Nanobody design against a clostridial cell wall hydrolase

The site on this cell wall hydrolase from Clostridia posed a problem of mixed chemistry. Its helices and loops placed oily side chains among acids, bases and amides, so a binder had to cover the nonpolar patches without stranding polar groups away from water. All structures and binding effects described here were predicted by computation, and none was measured.

Target sequence: MNTTKAALSEQDIPMPVDEYEVLCKIVQAEAGNQDEKGKLLVANVVLNRVEHHVFPDTVTDVVFQDNGGVTQFAPTKNGAYTKSEVTIETMQAVNRALAGEDVSEGALYFKAGTENTWGNHEYLFSHGNHVFFK

Starting nanobody: QVQLVESGGGLVQPGGRLRLSCAASGFTSYILLYQWYRQSPGTERELVAAISDVFPVTDYGDSVKGRFTISRDNAKTTVYLEMNSLKPEDTATYYCSALAGRRFYWGRGTQVTVSS

A model of the two together, with the target as the first chain:
Amino acid sequence: MNTTKAALSEQDIPMPVDEYEVLCKIVQAEAGNQDEKGKLLVANVVLNRVEHHVFPDTVTDVVFQDNGGVTQFAPTKNGAYTKSEVTIETMQAVNRALAGEDVSEGALYFKAGTENTWGNHEYLFSHGNHVFFK
Amino acid sequence: QVQLVESGGGLVQPGGRLRLSCAASGFTSYILLYQWYRQSPGTERELVAAISDVFPVTDYGDSVKGRFTISRDNAKTTVYLEMNSLKPEDTATYYCSALAGRRFYWGRGTQVTVSS
Repeated sequence: MNTTKAALSEQDIPMPVDEYEVLCKIVQAEAGNQDEKGKLLVANVVLNRVEHHVFPDTVTDVVFQDNGGVTQFAPTKNGAYTKSEVTIETMQAVNRALAGEDVSEGALYFKAGTENTWGNHEYLFSHGNHVFFK
Repeated sequence: QVQLVESGGGLVQPGGRLRLSCAASGFTSYILLYQWYRQSPGTERELVAAISDVFPVTDYGDSVKGRFTISRDNAKTTVYLEMNSLKPEDTATYYCSALAGRRFYWGRGTQVTVSS
């Protein structure tokens, strides 16, 4: 029943503190009022972008990306990022994502609301106040 | 080798005070969060207090707010729990926990018993 995971302590690479701060603050700003899964999903999207070739390869650059004047994360422009106060619940959700837990089905985008269509993007699912896309 | 060692538990009368210590050693990753949890027999562990070095956040369980204070030393290797106005319902094993890298580490606990 218990499949022993590889000893994470031997493979634990320290998360750079400044990258961790950015990830926590954007998750708090985007999903502070969401349940733990909602926070985990937003962290998953940011990390999925970091791993995807069309996006920058750091959390900071993904979060503050401005493609041709189109801000990718609204809280970076409207003051919510700067004002976000990271909670322990948000830290816990971010740490689940950093440990490799991905429940997003490969999502690269999310939007607030309930509308499940967005241009040519593939709808994946909804959770809480967010809709997730590829 | 990573180690968290709690001390300072004991027997105290209601209204009394104790100071718990948690000494951290052997960590190779930056410690993001220290927590104190407690558990009585037959119950789930409950959060008592938490402190982060990365963010200016402290948090307390509702039943201990105003009575307990979490702090850490300047070297950030020892975390304290000041426990004032102790009540019989504070009787529990108190565990120190540290979040480093991608996992939580736990101490073995120290017993606090509040009884007349």

Numbering ran sequentially along each chain, without an antibody scheme. Every change was made in the nanobody, and each step was compared with the parent, the best design up to then.

1. Tryptophan went in place of Phe55 and tyrosine in place of Asp59, both in CDR2. Phe55 had lain against the target's Tyr20, Glu21, Cys24, Val86 and Met91, while Asp59 touched its Ile88, near the like charge of Glu89. The variant underperformed in silico and had no reliable pose. Any relief of charge repulsion may have been outweighed by the bulk of tryptophan.

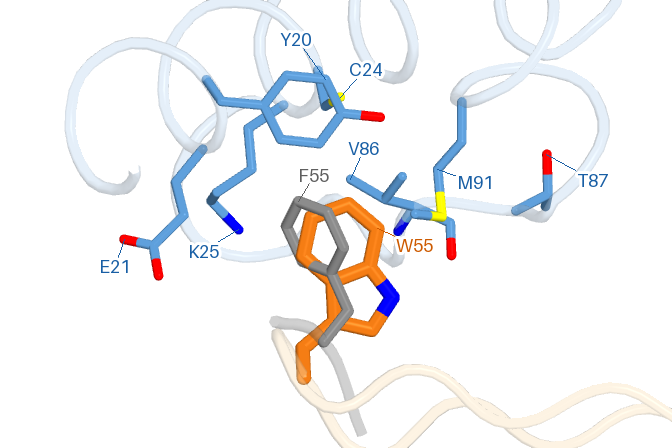
Tryptophan in place of Phe55, laid onto the parent's pose near Tyr20, Cys24 and Met91, with the old side chain gray, the new one orange and target residues blue. In every panel, a dashed line is a polar contact in that particular model; the text counts only contacts that most of the models share.

2. Methionine was put in place of Ala50, which touched the target's Ile88, and histidine in place of Phe55. The result was inferior by the score, with its placement uncertain. Methionine may have needed too much room, or histidine may have been too polar for the patch around the target's Cys24.

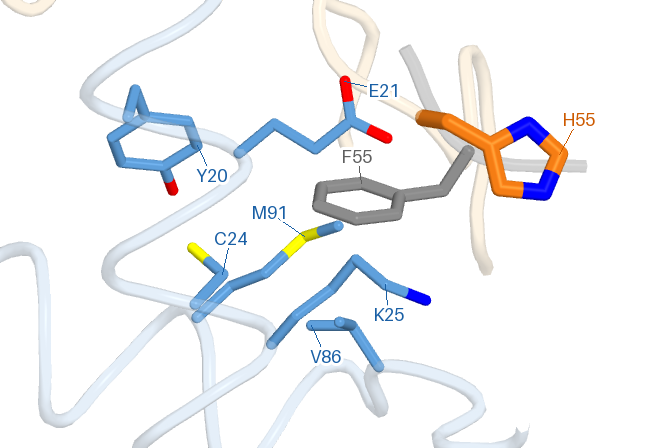
Histidine in place of Phe55, with target Tyr20, Cys24 and Met91.

3. This step had phenylalanine in place of CDR1's Tyr30, a neighbor of the target's Val17, and glycine in place of Phe55. It underperformed in silico. No dependable pose emerged, but glycine offered no side chain to cover what the ring had covered.

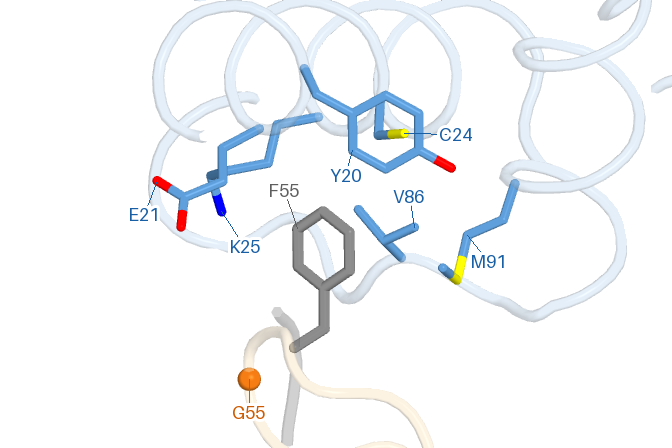
Glycine in place of Phe55, laid onto the parent's pose beside target Cys24, Val86 and Met91.

4. Arginine went in place of Ser52, which grazed the target's Met91, and tyrosine in place of CDR3's Arg102, which rested on its Leu98. By the score, the pair was inferior. The docking was unresolved, though a long, charged side chain beside that methionine was a plausible liability.

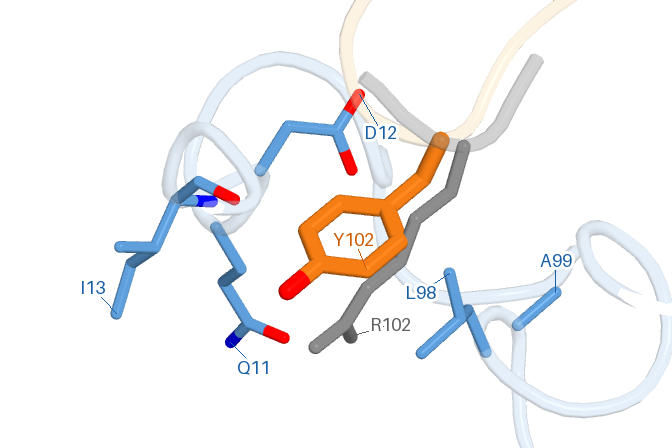
Tyrosine in place of Arg102, laid onto the parent's pose near target Ile13 and Leu98.

5. Leucine in place of Tyr30, at the target's Val17, came with methionine in place of Phe55. The score was about level with the parent's, and the parent stayed. The pose was uncertain, but nonpolar replacements may have preserved enough of the rings' oily character.

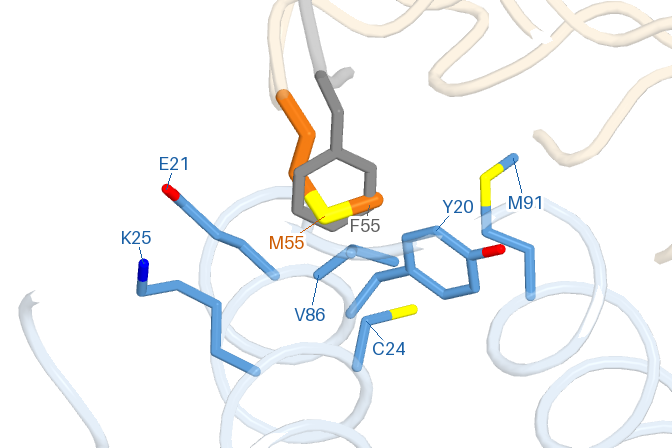
Methionine in place of Phe55, with target Tyr20, Cys24 and Met91.

6. Methionine in place of Phe55 was next paired with valine in place of Ser52, at the edge of the target's Met91. This combination underperformed in silico and lacked a trustworthy pose. Comparison with step 5 cast suspicion on the branched valine, although the variants also differed at nanobody position 30.

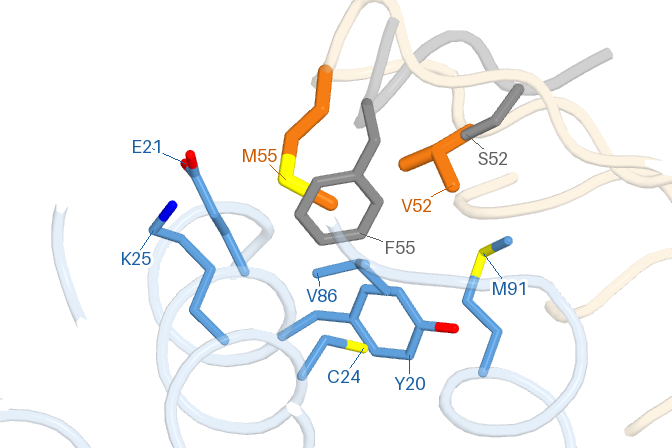
Methionine in place of Phe55 and valine in place of Ser52, with target Cys24 and Met91.

7. Serine went in place of Phe55 and arginine in place of Val57, both of which had reached the target's Val86, the valine only lightly. The design was inferior by the score. It could not be placed with confidence, perhaps because two polar groups now faced a nonpolar surface.

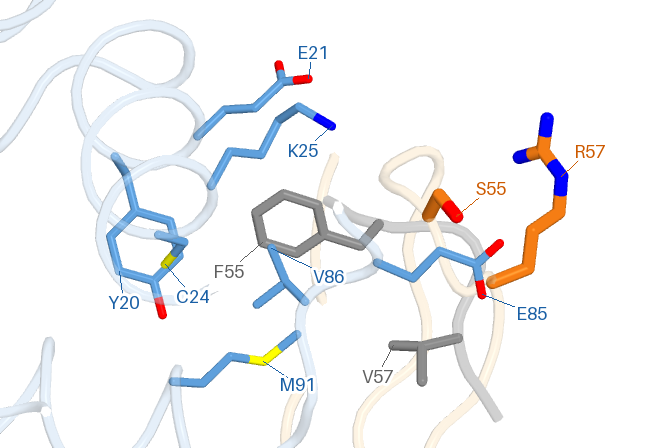
Serine in place of Phe55 and arginine in place of Val57, with target Glu85, Val86 and Met91.

8. Tyrosine was put in place of Ser52, near the target's Met91, and aspartate in place of Arg103, which had no persistent partner. The variant underperformed in silico, without a settled pose. Crowding by the ring was possible, as was repulsion between aspartate and this acidic target.

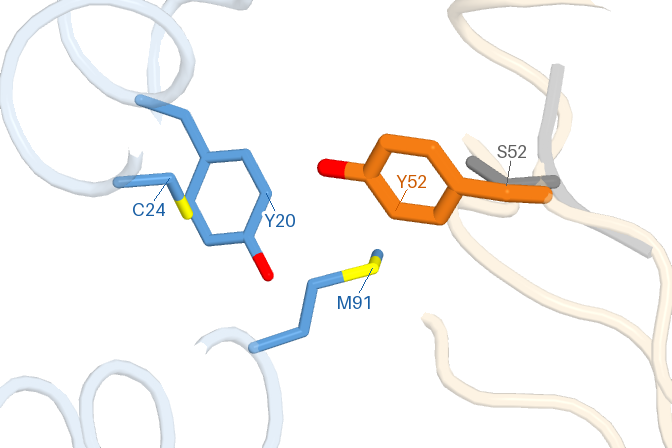
Tyrosine in place of Ser52, laid onto the parent's pose near target Tyr20, Cys24 and Met91.

9. Glycine in place of Ser29, which brushed the target's Pro14, accompanied leucine in place of Phe55. The design roughly tied with the parent and was not kept. Its pose remained doubtful, but leucine, like methionine, may have been a passable nonpolar substitute.

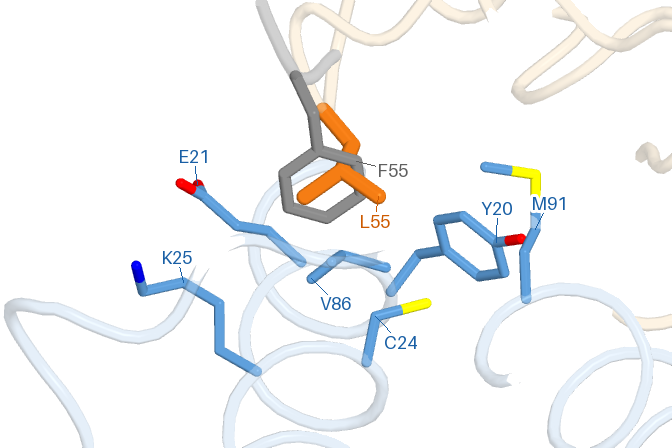
Leucine in place of Phe55, with target Cys24, Val86 and Met91.

10. Histidine in place of Phe55 returned, now with arginine in place of Leu99, which had leaned on the target's Asn95. The score marked it as inferior, and no credible pose was found. Both changes made hydrophobic contact residues more polar, a possible cause.

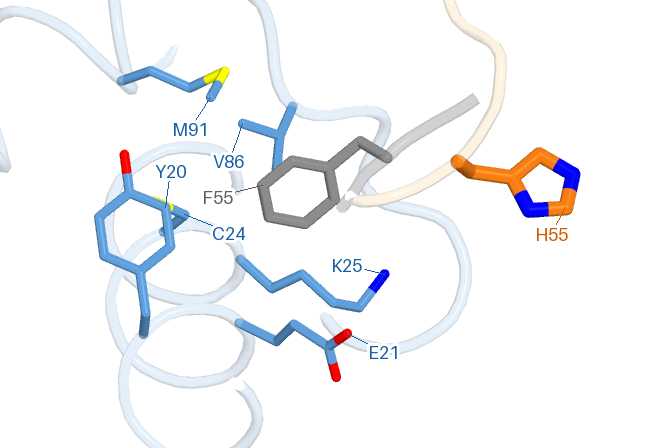
Histidine in place of Phe55, laid onto the parent's pose beside target Tyr20, Cys24 and Met91.

11. Isoleucine went in place of Tyr30, next to the target's Val17, and arginine in place of Phe55. In silico, this underperformed. The target's Glu21 offered a conceivable salt bridge, but the pose was too uncertain to support one, and its nonpolar neighbors probably suited a charge poorly.

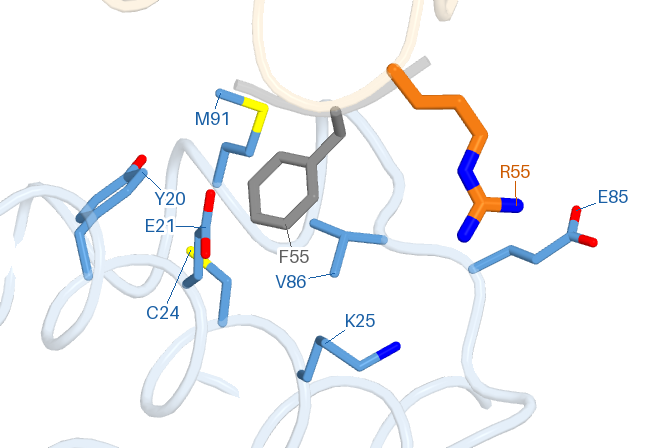
Arginine in place of Phe55, laid onto the parent's pose near target Glu21, Cys24 and Val86.

12. Isoleucine in place of Tyr30 was repeated with tyrosine in place of Phe55, adding a hydroxyl to the ring that met the target's Cys24. The variant was inferior by the score. With no firm pose, the hydroxyl's effect could not be separated from the isoleucine's.

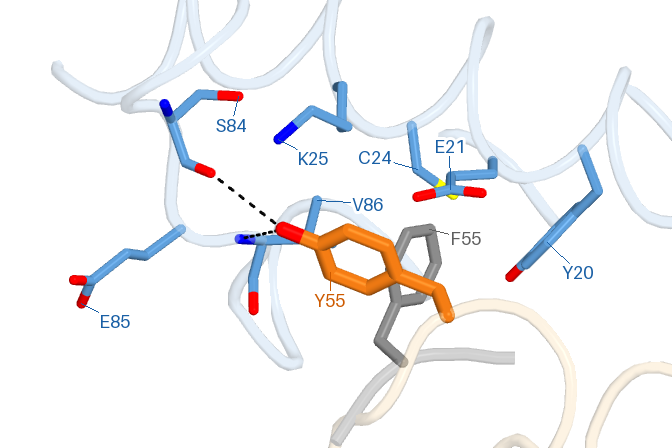
Tyrosine in place of Phe55, with target Glu21, Cys24 and Val86.

13. Glutamate was put in place of Ser52, beside the target's Met91, and tyrosine in place of Phe104, which made no lasting contact. The design underperformed in silico and gave no reliable pose. Every larger residue tried at position 52 had accompanied a decline, suggesting limited room there.

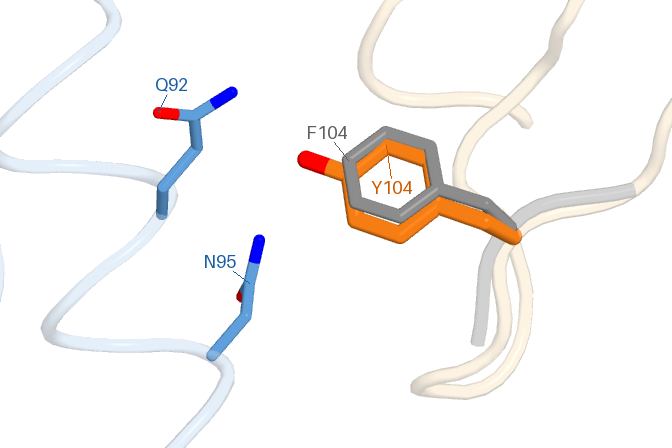
Tyrosine in place of Phe104, laid onto the parent's pose near target Gln92 and Asn95.

14. Glutamate went in place of CDR1's Leu32, which touched the target's Tyr20, and serine in place of the unengaged Arg103. The score was essentially unchanged, so the parent stood. In a shifted pose, Glu32 met the target's Val17 and Ser103 skimmed its Asp12 and Met15. The nanobody's Leu47 backbone hydrogen-bonded to the target's Gln92, and Val57 and Leu99 found new packing, but Tyr30 left the target's Val17. Gains and losses apparently cancelled.

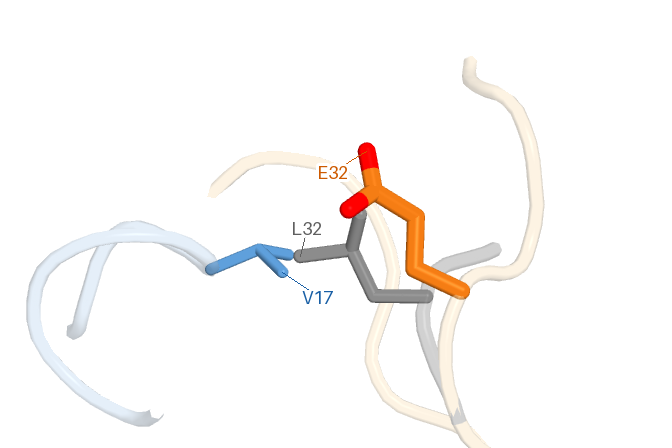
Glutamate in place of Leu32 beside target Val17, with the old binder laid onto the new pose.

15. Phenylalanine was put in place of Leu32, at the target's Tyr20, and leucine in place of Phe104, which lacked a steady partner. The variant outperformed the parent in silico by a wide margin and replaced it. As the pose shifted, Phe32 spanned the target's Met15, Val17 and Tyr20, while Leu104 stayed unengaged. The nanobody's Gln35 hydrogen-bonded to the target's Gln92, and Val57 reached its Ile88. A broad ring on a nonpolar patch was the likelier cause, though neither change was tested alone.

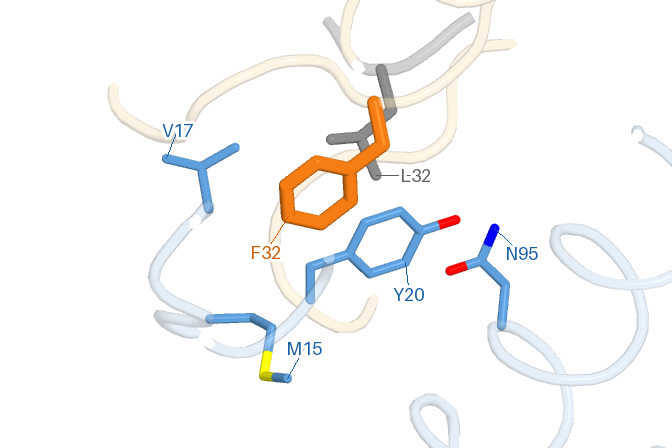
Phenylalanine in place of Leu32, with target Met15, Val17 and Tyr20.

16. Glutamate went in place of Tyr30, which lay on the target's Val17, and tryptophan in place of Arg102, which now touched its Ile13 and Leu98 and shared a backbone hydrogen bond with Ile13. The result was far inferior by the score. Glu30 only grazed Val17, and Trp102 met the target's Pro14, Met15 and Leu98 without that bond. The nanobody's Phe32 lost Met15, so the indole may have displaced useful packing while glutamate covered Val17 poorly.

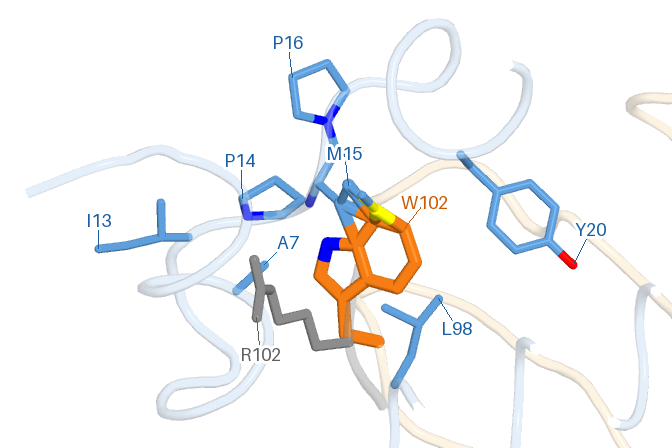
Tryptophan in place of Arg102, with target Ile13, Pro14, Met15 and Leu98.

17. Serine was put in place of Arg103, which rested on the target's Ile13, and phenylalanine in place of the unengaged Leu104, restoring the original ring. This design was superior by the score and became the parent. Ser103 made a backbone hydrogen bond to the target's Asn95, and Phe104 lay against its Asn95 and Arg96. The nanobody's Leu99 reached the target's Met91, and Arg102 gained a backbone bond to its Ala99. Together, the changes seemed to seat CDR3 more closely along that helix.

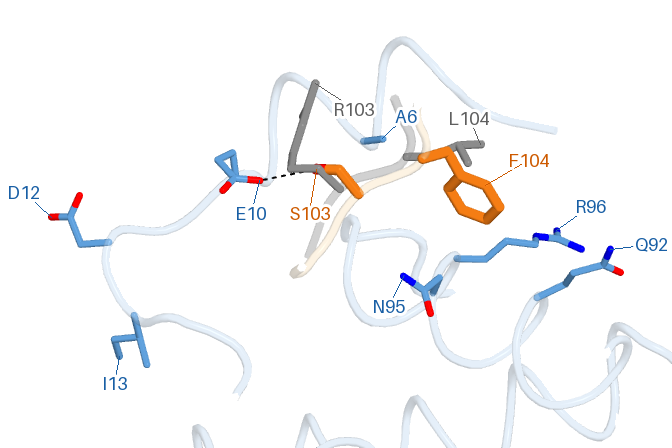
Serine in place of Arg103 and phenylalanine in place of Leu104, with target Ile13, Asn95 and Arg96.

18. Isoleucine went in place of Val57, which touched the target's Ile88, and glutamate in place of Tyr105, which just reached its Glu10. The variant outperformed the parent in silico and was kept. Ile57 covered the target's Thr87 and Ile88, while Glu105 had no steady partner. The pose shifted, moving the nanobody's Tyr30 from the target's Val17 to Pro14 and bringing Leu99 onto its Leu98 and Ala99. Phe32 lost the target's Met15, and Leu33 its Ile88. Isoleucine's longer reach plausibly helped, but the contacts left glutamate's role unexplained.

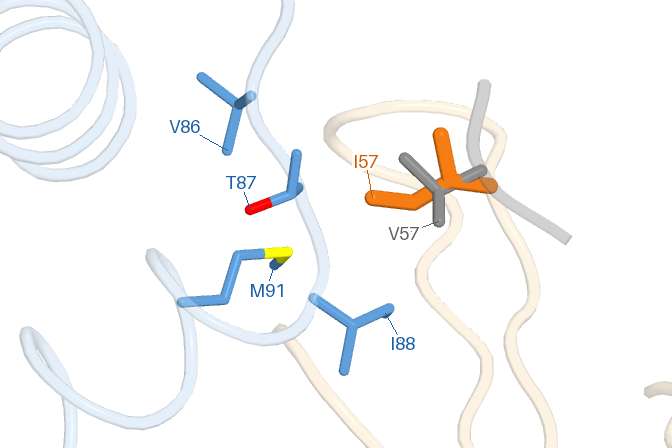
Isoleucine in place of Val57, with target Thr87 and Ile88.

The design from step 18 was the best overall, far superior to the start by the score and with a confidently predicted interface. It carried Phe32, Ile57, Ser103 and Glu105.

Final nanobody: QVQLVESGGGLVQPGGRLRLSCAASGFTSYIFLYQWYRQSPGTERELVAAISDVFPITDYGDSVKGRFTISRDNAKTTVYLEMNSLKPEDTATYYCSALAGRSFEWGRGTQVTVSS

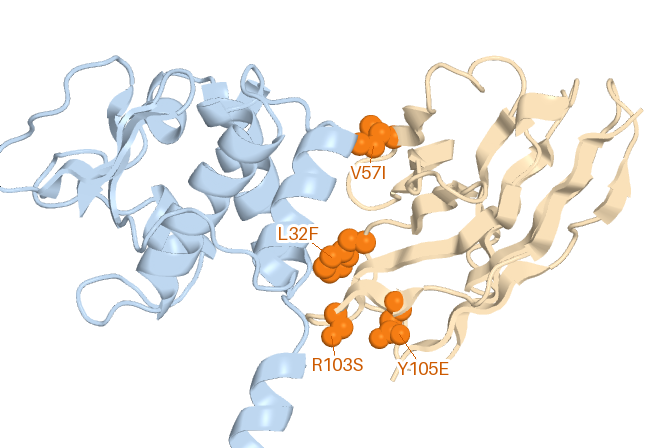
The final complex, with the target pale blue, the nanobody pale orange and side chains that differ from the start as orange spheres.

For this target, the predictions favored broad nonpolar coverage. They favored nanobody rings at position 32, over the target's Val17 and Tyr20, at 55, against its Cys24, Val86 and Met91, and at 104, along its Asn95 and Arg96. Aliphatic side chains suited position 57, on the target's Ile88, and position 99, on its Leu98 and Ala99. The nanobody's Gln35 supplied a hydrogen bond to the target's Gln92, and the favored design had serines at 52 and 103. The predictions disfavored variants with a larger residue at 52, a polar, tiny or oversized one at 55, or an aromatic one at 102. Those cautions remained tentative, because every change came in a pair and many of those variants had no dependable pose.